# Substitutions in a nanobody against an Smr/MutS family protein

The starting design was a 125-residue nanobody (VHH), modelled with all three CDRs against an Smr/MutS family protein, or possibly one domain of it, from a Chitinophagaceae bacterium.

Target: MGKIKIDLHDIYNNSRAIESVLQQAFNDAIAKKIKEIEIIPGKGSGQLKKKVQRFLQRPDIKKQYHRIENDAKNFGRLFVYFKF

Starting nanobody: QVQLQESGGGLVQAGGSLRLSCAASGHTSSISAMGWFRQAPGKEREFVGAIRLFDGSTSYADSVKDRFTISRDNAKNTVYLEMNNLKPEDTAVYYCAALRTYVWNLGRPERYDYWGQGTQVTVSS

Numbering is sequential along each chain, with no antibody scheme applied. In CDR3, Thr101 and Tyr102 lay along the target's Lys5–Asp7 strand, Trp104 rested on a nonpolar patch, and Arg108 and Arg111 met target aspartates. CDR2 touched the target helix at Gln24 and Asp28, while the CDR1 backbone hydrogen-bonded to target Lys32.

All structures and binding outcomes here came from computation, and none was measured. Each variant was built on the incumbent, the best design up to that point, and compared with it. Substituted residues are always the binder's.

## Leu106→Val

Leu106, in CDR3, had no consistent contact with the target. The predicted binding verdict on shortening it was neutral. Valine made no lasting contact either, so there was probably little to gain or lose.

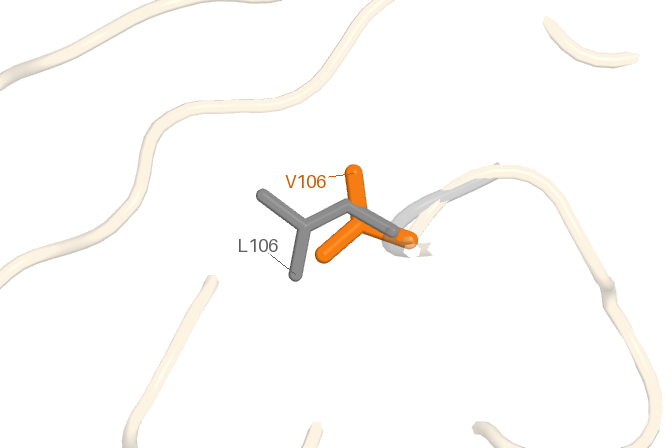
Leu106→Val, with no target residue near enough to draw; close-ups show the old side chain in gray, the new in orange and target residues in blue. The close-ups each come from a single predicted structure, whose polar contacts are dashed; the text goes by what most predictions agree on, which may be fewer bonds.

## Arg108→Pro

Arg108 formed a salt bridge with target Asp10. In this binder, proline was a neutral change for predicted binding. It stayed clear of the target, while binder Arg111 packed against Asp10 and lost its bridge to target Asp7. The Arg108 bridge appeared dispensable, as exposed ion pairs often are.

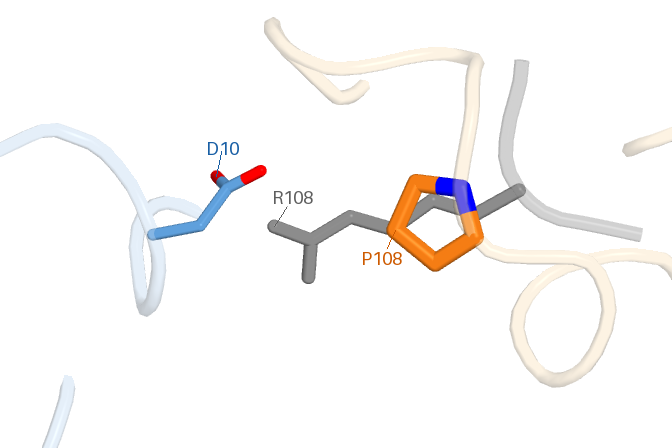
Arg108→Pro, with target Asp10.

## Arg52→Asn

Arg52, in CDR2, lay against target Gln24. Asparagine was predicted to be a setback, and the model could not place the variant reliably. The shorter side chain may have lacked the reach to cover Gln24.

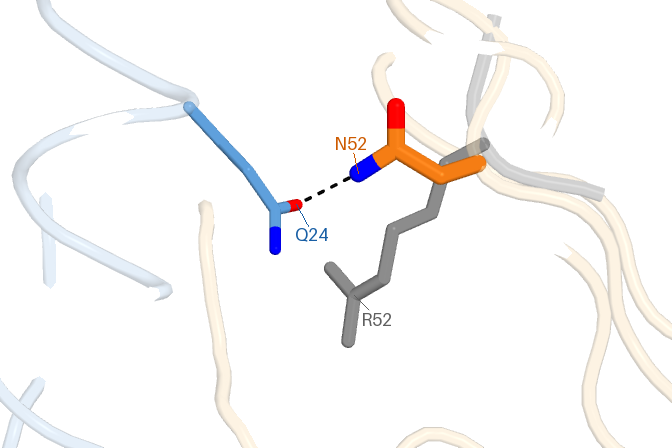
Arg52→Asn, with target Gln24.

## Phe54→Lys

Phe54, also in CDR2, rested against target Asp28. Carrying lysine, the binder was predicted to bind worse than the incumbent, and its placement was uncertain. A positive charge near an aspartate looks attractive, but it may have been a poor exchange for nonpolar packing surface.

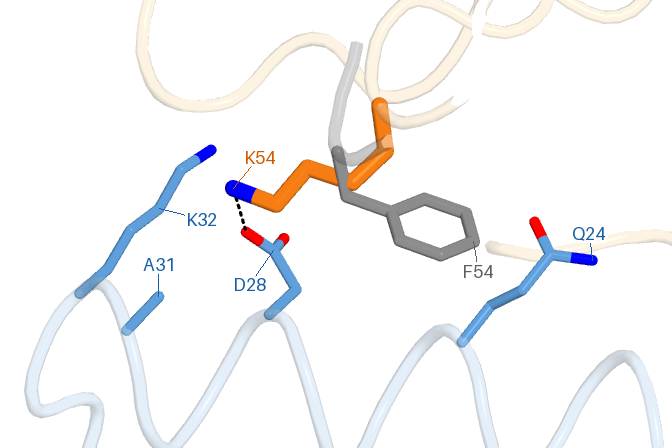
Phe54→Lys, with target Gln24, Asp28, Ala31 and Lys32.

## Arg52→His/Arg108→Tyr

These substitutions replaced the arginine on target Gln24 and the one bridging target Asp10. The computed verdict was unfavorable, and no dependable complex emerged. Arg108 had already proved replaceable by proline, so suspicion fell on position 52, although neither substitution was tested alone.

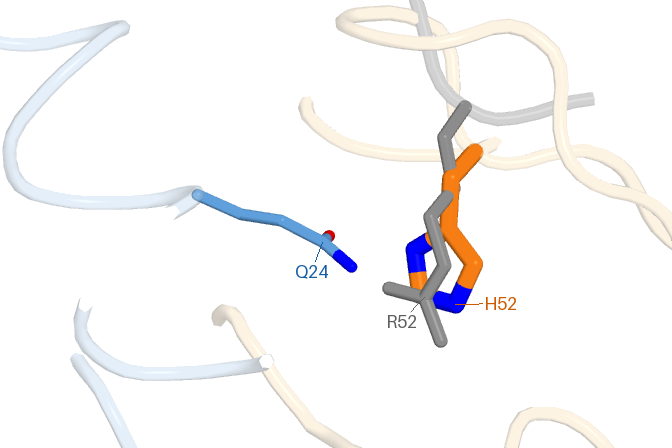
Arg52→His from the double variant, with target Gln24.

## Ser29→Asn/Arg52→His

Ser29, in CDR1, hydrogen-bonded through its backbone to target Lys32, and Arg52 covered target Gln24. Together, the substitutions were a setback for predicted binding. The model again settled on no clear arrangement. Losing Arg52 was the common thread, but a cost from Asn29 could not be excluded.

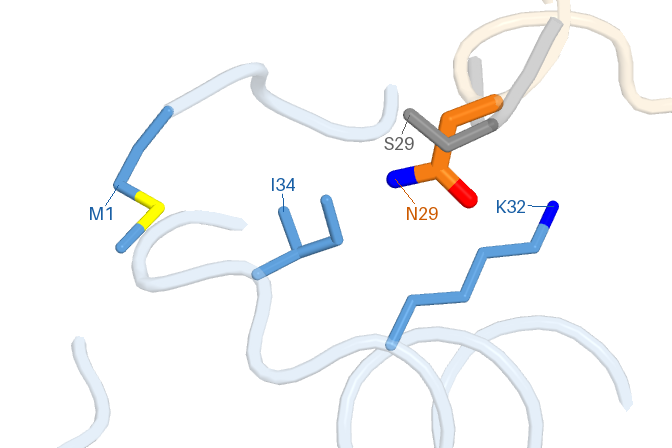
Ser29→Asn from the double variant, with target Met1, Lys32 and Ile34.

## Phe54→Trp

This enlarged the ring that rested on target Asp28. Going by the model, it was likely a wash. Trp54 packed against target Gln24 and hydrogen-bonded to it, while binder Tyr102 lost its own contact there. The contacts seemed to be redistributed with no net gain.

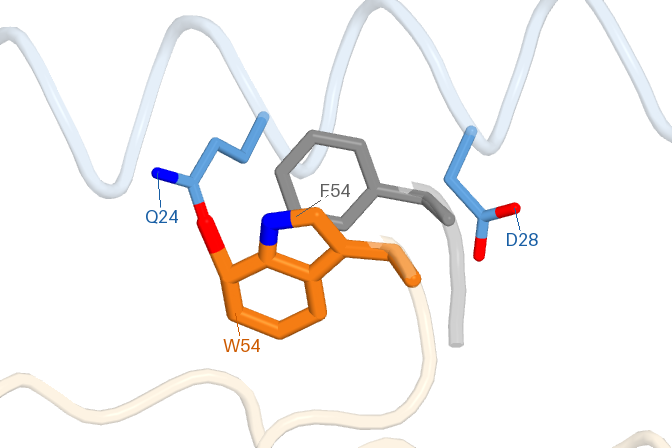
Phe54→Trp, with target Gln24 and Asp28.

## Ser29→Val

Ser29 held target Lys32 through its backbone. With valine there, the binder was expected to bind about as well as the incumbent. Val29 kept the hydrogen bond and added packing against Lys32. A backbone bond does not need the serine hydroxyl, which probably explains the tolerance.

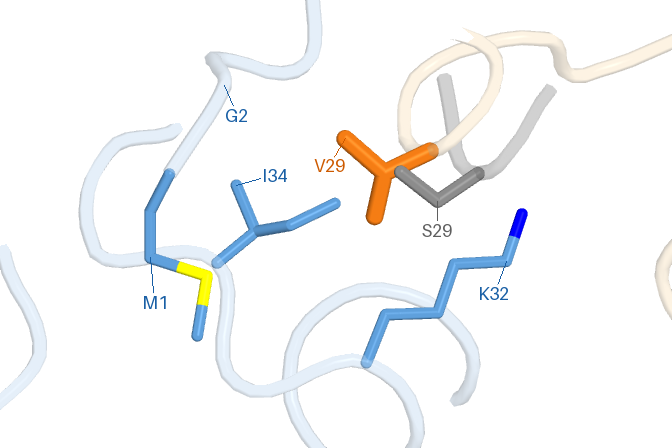
Ser29→Val, with target Met1, Gly2, Lys32 and Ile34.

## Arg52→Ser

This cut back the long side chain lying on target Gln24. The predicted verdict was unfavorable, with no trustworthy binding geometry. Like asparagine, serine is polar but short and uncharged, suggesting that arginine's length or charge mattered.

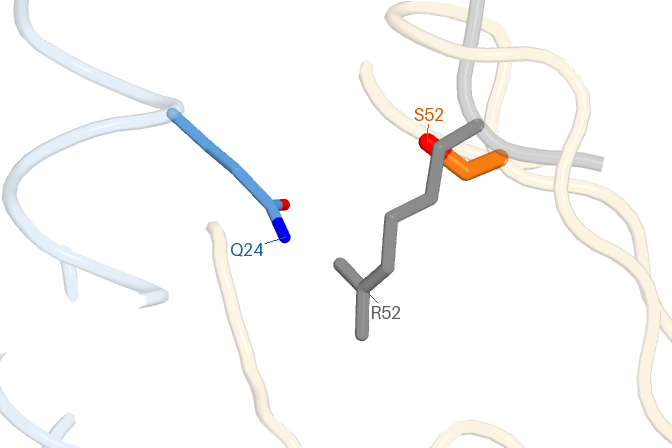
Arg52→Ser, with target Gln24.

## Ser29→Thr/Arg52→Pro

The original residues contacted target Lys32 and Gln24, respectively. Introduced together, the replacements set predicted binding back and left the complex poorly defined. Threonine resembles the tolerated valine in shape, so Pro52 was the likelier cause: it removed the arginine and may have strained CDR2.

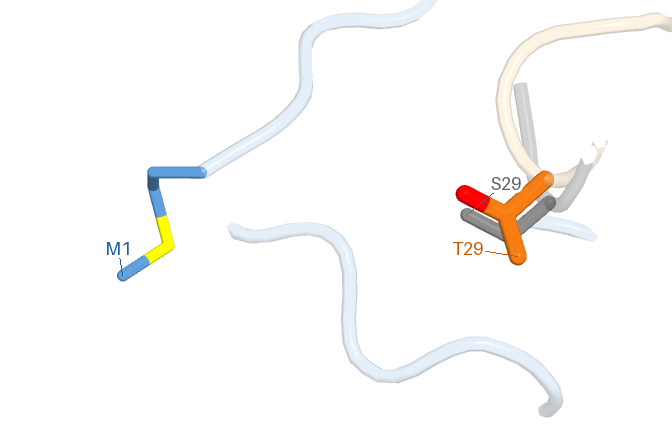
Ser29→Thr from the double variant, with target Met1.

## Ser30→Leu

Ser30, in CDR1, made no persistent target contact. Leucine was predicted to be an improvement, and this variant became the incumbent. Leu30 reached target Gly2 and Ile34, presumably covering nonpolar surface that serine had left unused.

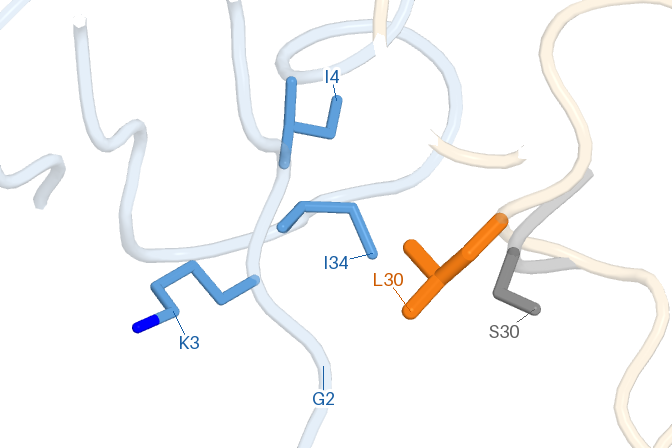
Ser30→Leu, with target Gly2, Lys3, Ile4 and Ile34.

## Tyr102→Arg

Tyr102 sat between the target's strand and helix, touching Ile4, Ile6, Gln24, Ala25 and Asp28. It hydrogen-bonded to Asp28 and paired backbone to backbone with Lys5 and Asp7. Carrying arginine, the binder was modelled to bind worse than the incumbent.

Arg102 kept the backbone pairing and formed a salt bridge with Asp28, but lost Gln24 and Ala25. In CDR1, Ser29 lost its bond to target Lys32, and Leu30 shifted from target Gly2 to Met1. The bridge perhaps could not repay the cost of putting a flexible, charged side chain in a partly nonpolar groove.

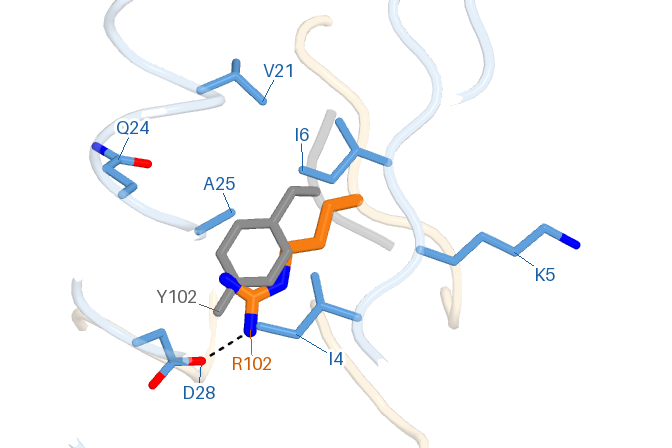
Tyr102→Arg, with target Ile4, Lys5, Ile6, Val21, Gln24, Ala25 and Asp28.

## Leu30→Phe

Leu30 lay against target Gly2 and Ile34. For phenylalanine, the computed verdict was neutral, so leucine stayed. The ring touched the same residues, suggesting that either hydrophobic side chain covered the patch adequately.

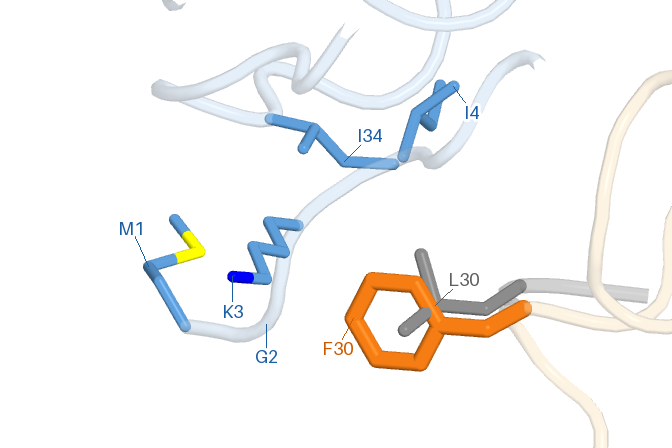
Leu30→Phe, with target Met1, Gly2, Lys3, Ile4 and Ile34.

## Tyr102→His

Tyr102 spanned the groove from target Ile4 and Ile6 to Gln24, Ala25 and Asp28. Histidine was a large improvement for predicted binding, and it joined Leu30 in the new incumbent.

His102 kept the backbone pairing with target Lys5 and Asp7, the packing on Ile6, Ala25 and Asp28, and the hydrogen bond to Asp28. It gave up Ile4 and Gln24, and binder Leu30 lost target Gly2. These contacts do not explain so large a gain. Possibly a compact polar ring fitted beside Asp28 more comfortably than either tyrosine or arginine.

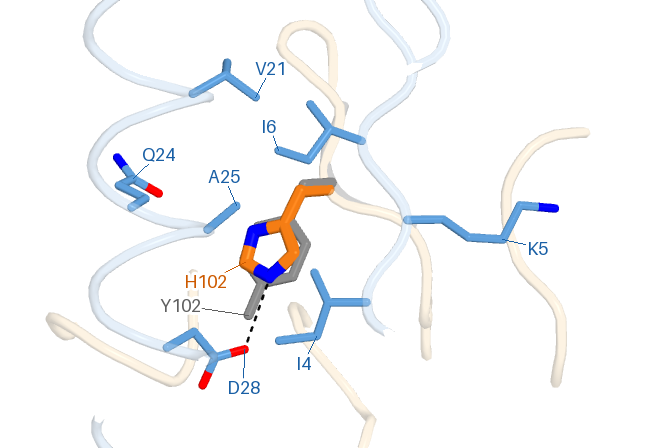
Tyr102→His, with target Ile4, Lys5, Ile6, Val21, Gln24, Ala25 and Asp28.

## Arg111→Gly

In the incumbent, Arg111 of CDR3 formed a salt bridge with target Asp7. Glycine was predicted to be a severe setback, and the variant could not be positioned with any certainty. It removed the charge partner for Asp7 and may also have loosened the loop that pairs with the target strand.

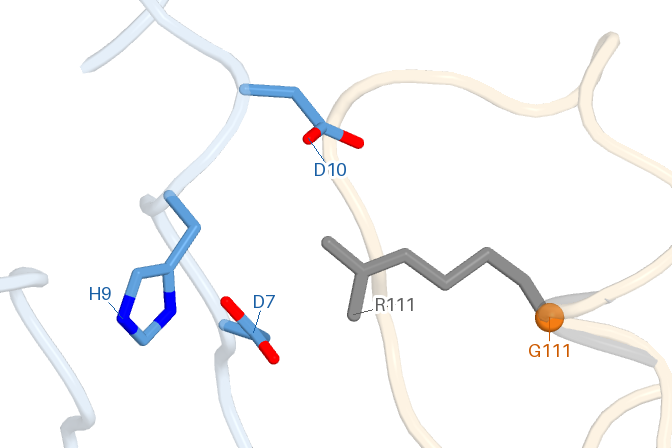
Arg111→Gly, laid onto the earlier design's pose, with target Asp7, His9 and Asp10.

## Ser57→Gly/Val103→Phe

Ser57, in CDR2, only grazed target Gln24, and Val103, in CDR3, lightly brushed target Asp7 and Val21. With both replaced, the binder was expected to bind far worse than the incumbent.

Gly57 had no regular target contact, and Phe103 packed against Asp7. The ring may have crowded the strand pairing, or glycine may have made CDR2 too mobile. The paired test could not separate these possibilities.

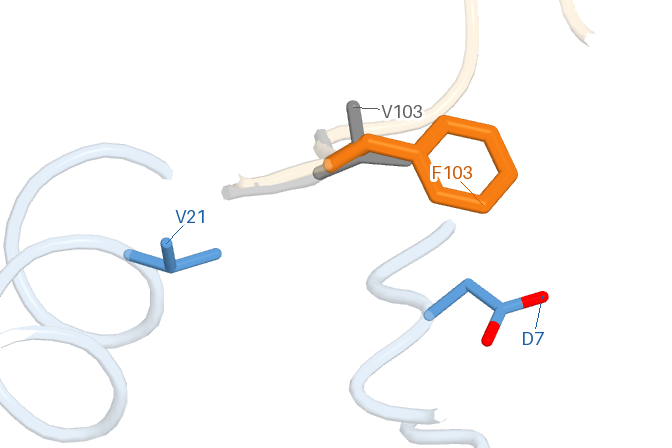
Val103→Phe from the double variant, with target Asp7 and Val21.

## Phe54→Val/Trp104→Tyr

By this stage Phe54 lay against target Asn27, Asp28 and Ala31, while Trp104 covered target Ile11, Ala17 and Val21. The predicted verdict on the pair was favorable, and both substitutions were carried forward.

Val54 packed against Gln24, Asn27 and Asp28, and Tyr104 covered the same patch as tryptophan. Binder Ile31 also regained a backbone hydrogen bond to target Lys32 that the starting design had made. Smaller side chains may have let the loops seat better, but neither substitution could be credited alone.

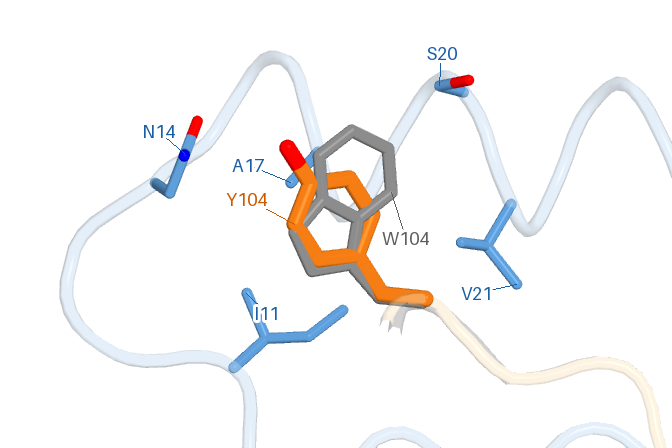
Trp104→Tyr from the double variant, with target Ile11, Asn14, Ala17, Ser20 and Val21.

## Val54→Ser/Asp55→Glu

Val54 sat against target Gln24, Asn27 and Asp28, and its CDR2 neighbor Asp55 just skimmed Gln24. The two substitutions together were a setback for computed binding.

Glu55 packed against Gln24 and hydrogen-bonded to it, but Ser54 kept only Asp28, and binder Arg111 lost its packing on target Asp7. Reduced nonpolar cover at position 54 would fit the earlier lysine result, though Glu55 may have contributed.

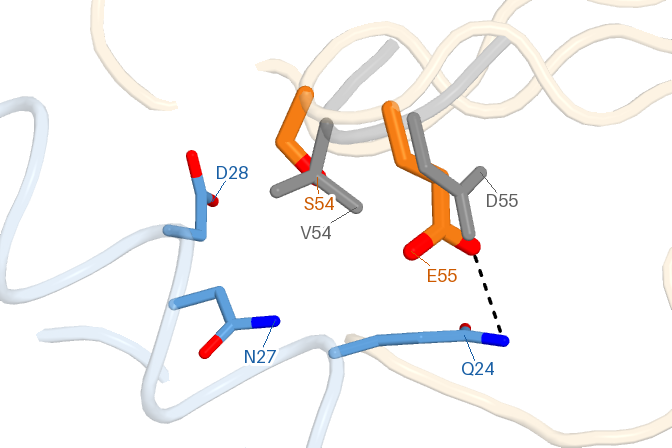
Val54→Ser/Asp55→Glu, with target Gln24, Asn27 and Asp28.

## The resulting design

The best design overall carried Ser30→Leu/Phe54→Val/Tyr102→His/Trp104→Tyr. It was predicted to bind far better than the starting nanobody, with a confidently modelled interface.

Final nanobody: QVQLQESGGGLVQAGGSLRLSCAASGHTSLISAMGWFRQAPGKEREFVGAIRLVDGSTSYADSVKDRFTISRDNAKNTVYLEMNNLKPEDTAVYYCAALRTHVYNLGRPERYDYWGQGTQVTVSS

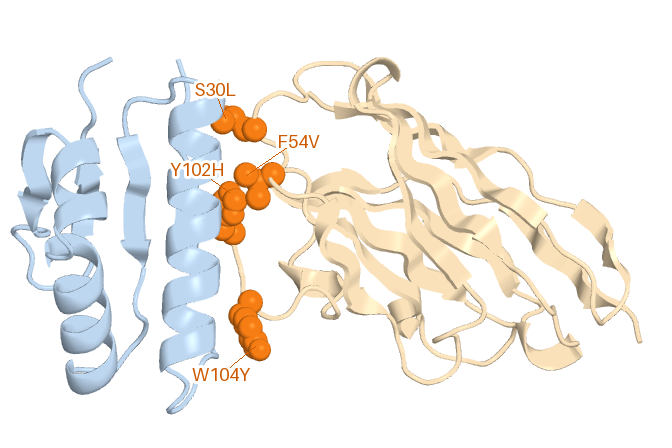
The whole final complex, with the target in pale blue, the binder in pale orange and the side chains that differ from the start as orange spheres.

## What this target wants from a binder

The predictions favored a CDR3 laid along the target's Lys5–Asp7 strand, with Thr101 packing against it and position 102 pairing with its backbone. Histidine suited 102 best of the residues tried, hydrogen-bonding to target Asp28. Position 104 covered target Ile11, Ala17 and Val21 with an aromatic ring, tyrosine in the best design.

The models also favored keeping Arg111 on target Asp7 and Arg52 on target Gln24, to which it hydrogen-bonded in the final complex. Position 54 did best with nonpolar packing against the helix. In CDR1, leucine or phenylalanine at 30 covered target Ile34, while the backbone at 29 and 31 held target Lys32. Positions 29, 106 and 108 each tolerated a substitution.

The predictions argued against replacing Arg52 or Arg111, placing lysine at 54 or arginine at 102 to pair with target Asp28, and using the Ser57→Gly/Val103→Phe or Val54→Ser/Asp55→Glu combinations. An added salt bridge or hydrogen bond was no guarantee of better predicted binding, and fit against the target's strand and helix appeared to matter more.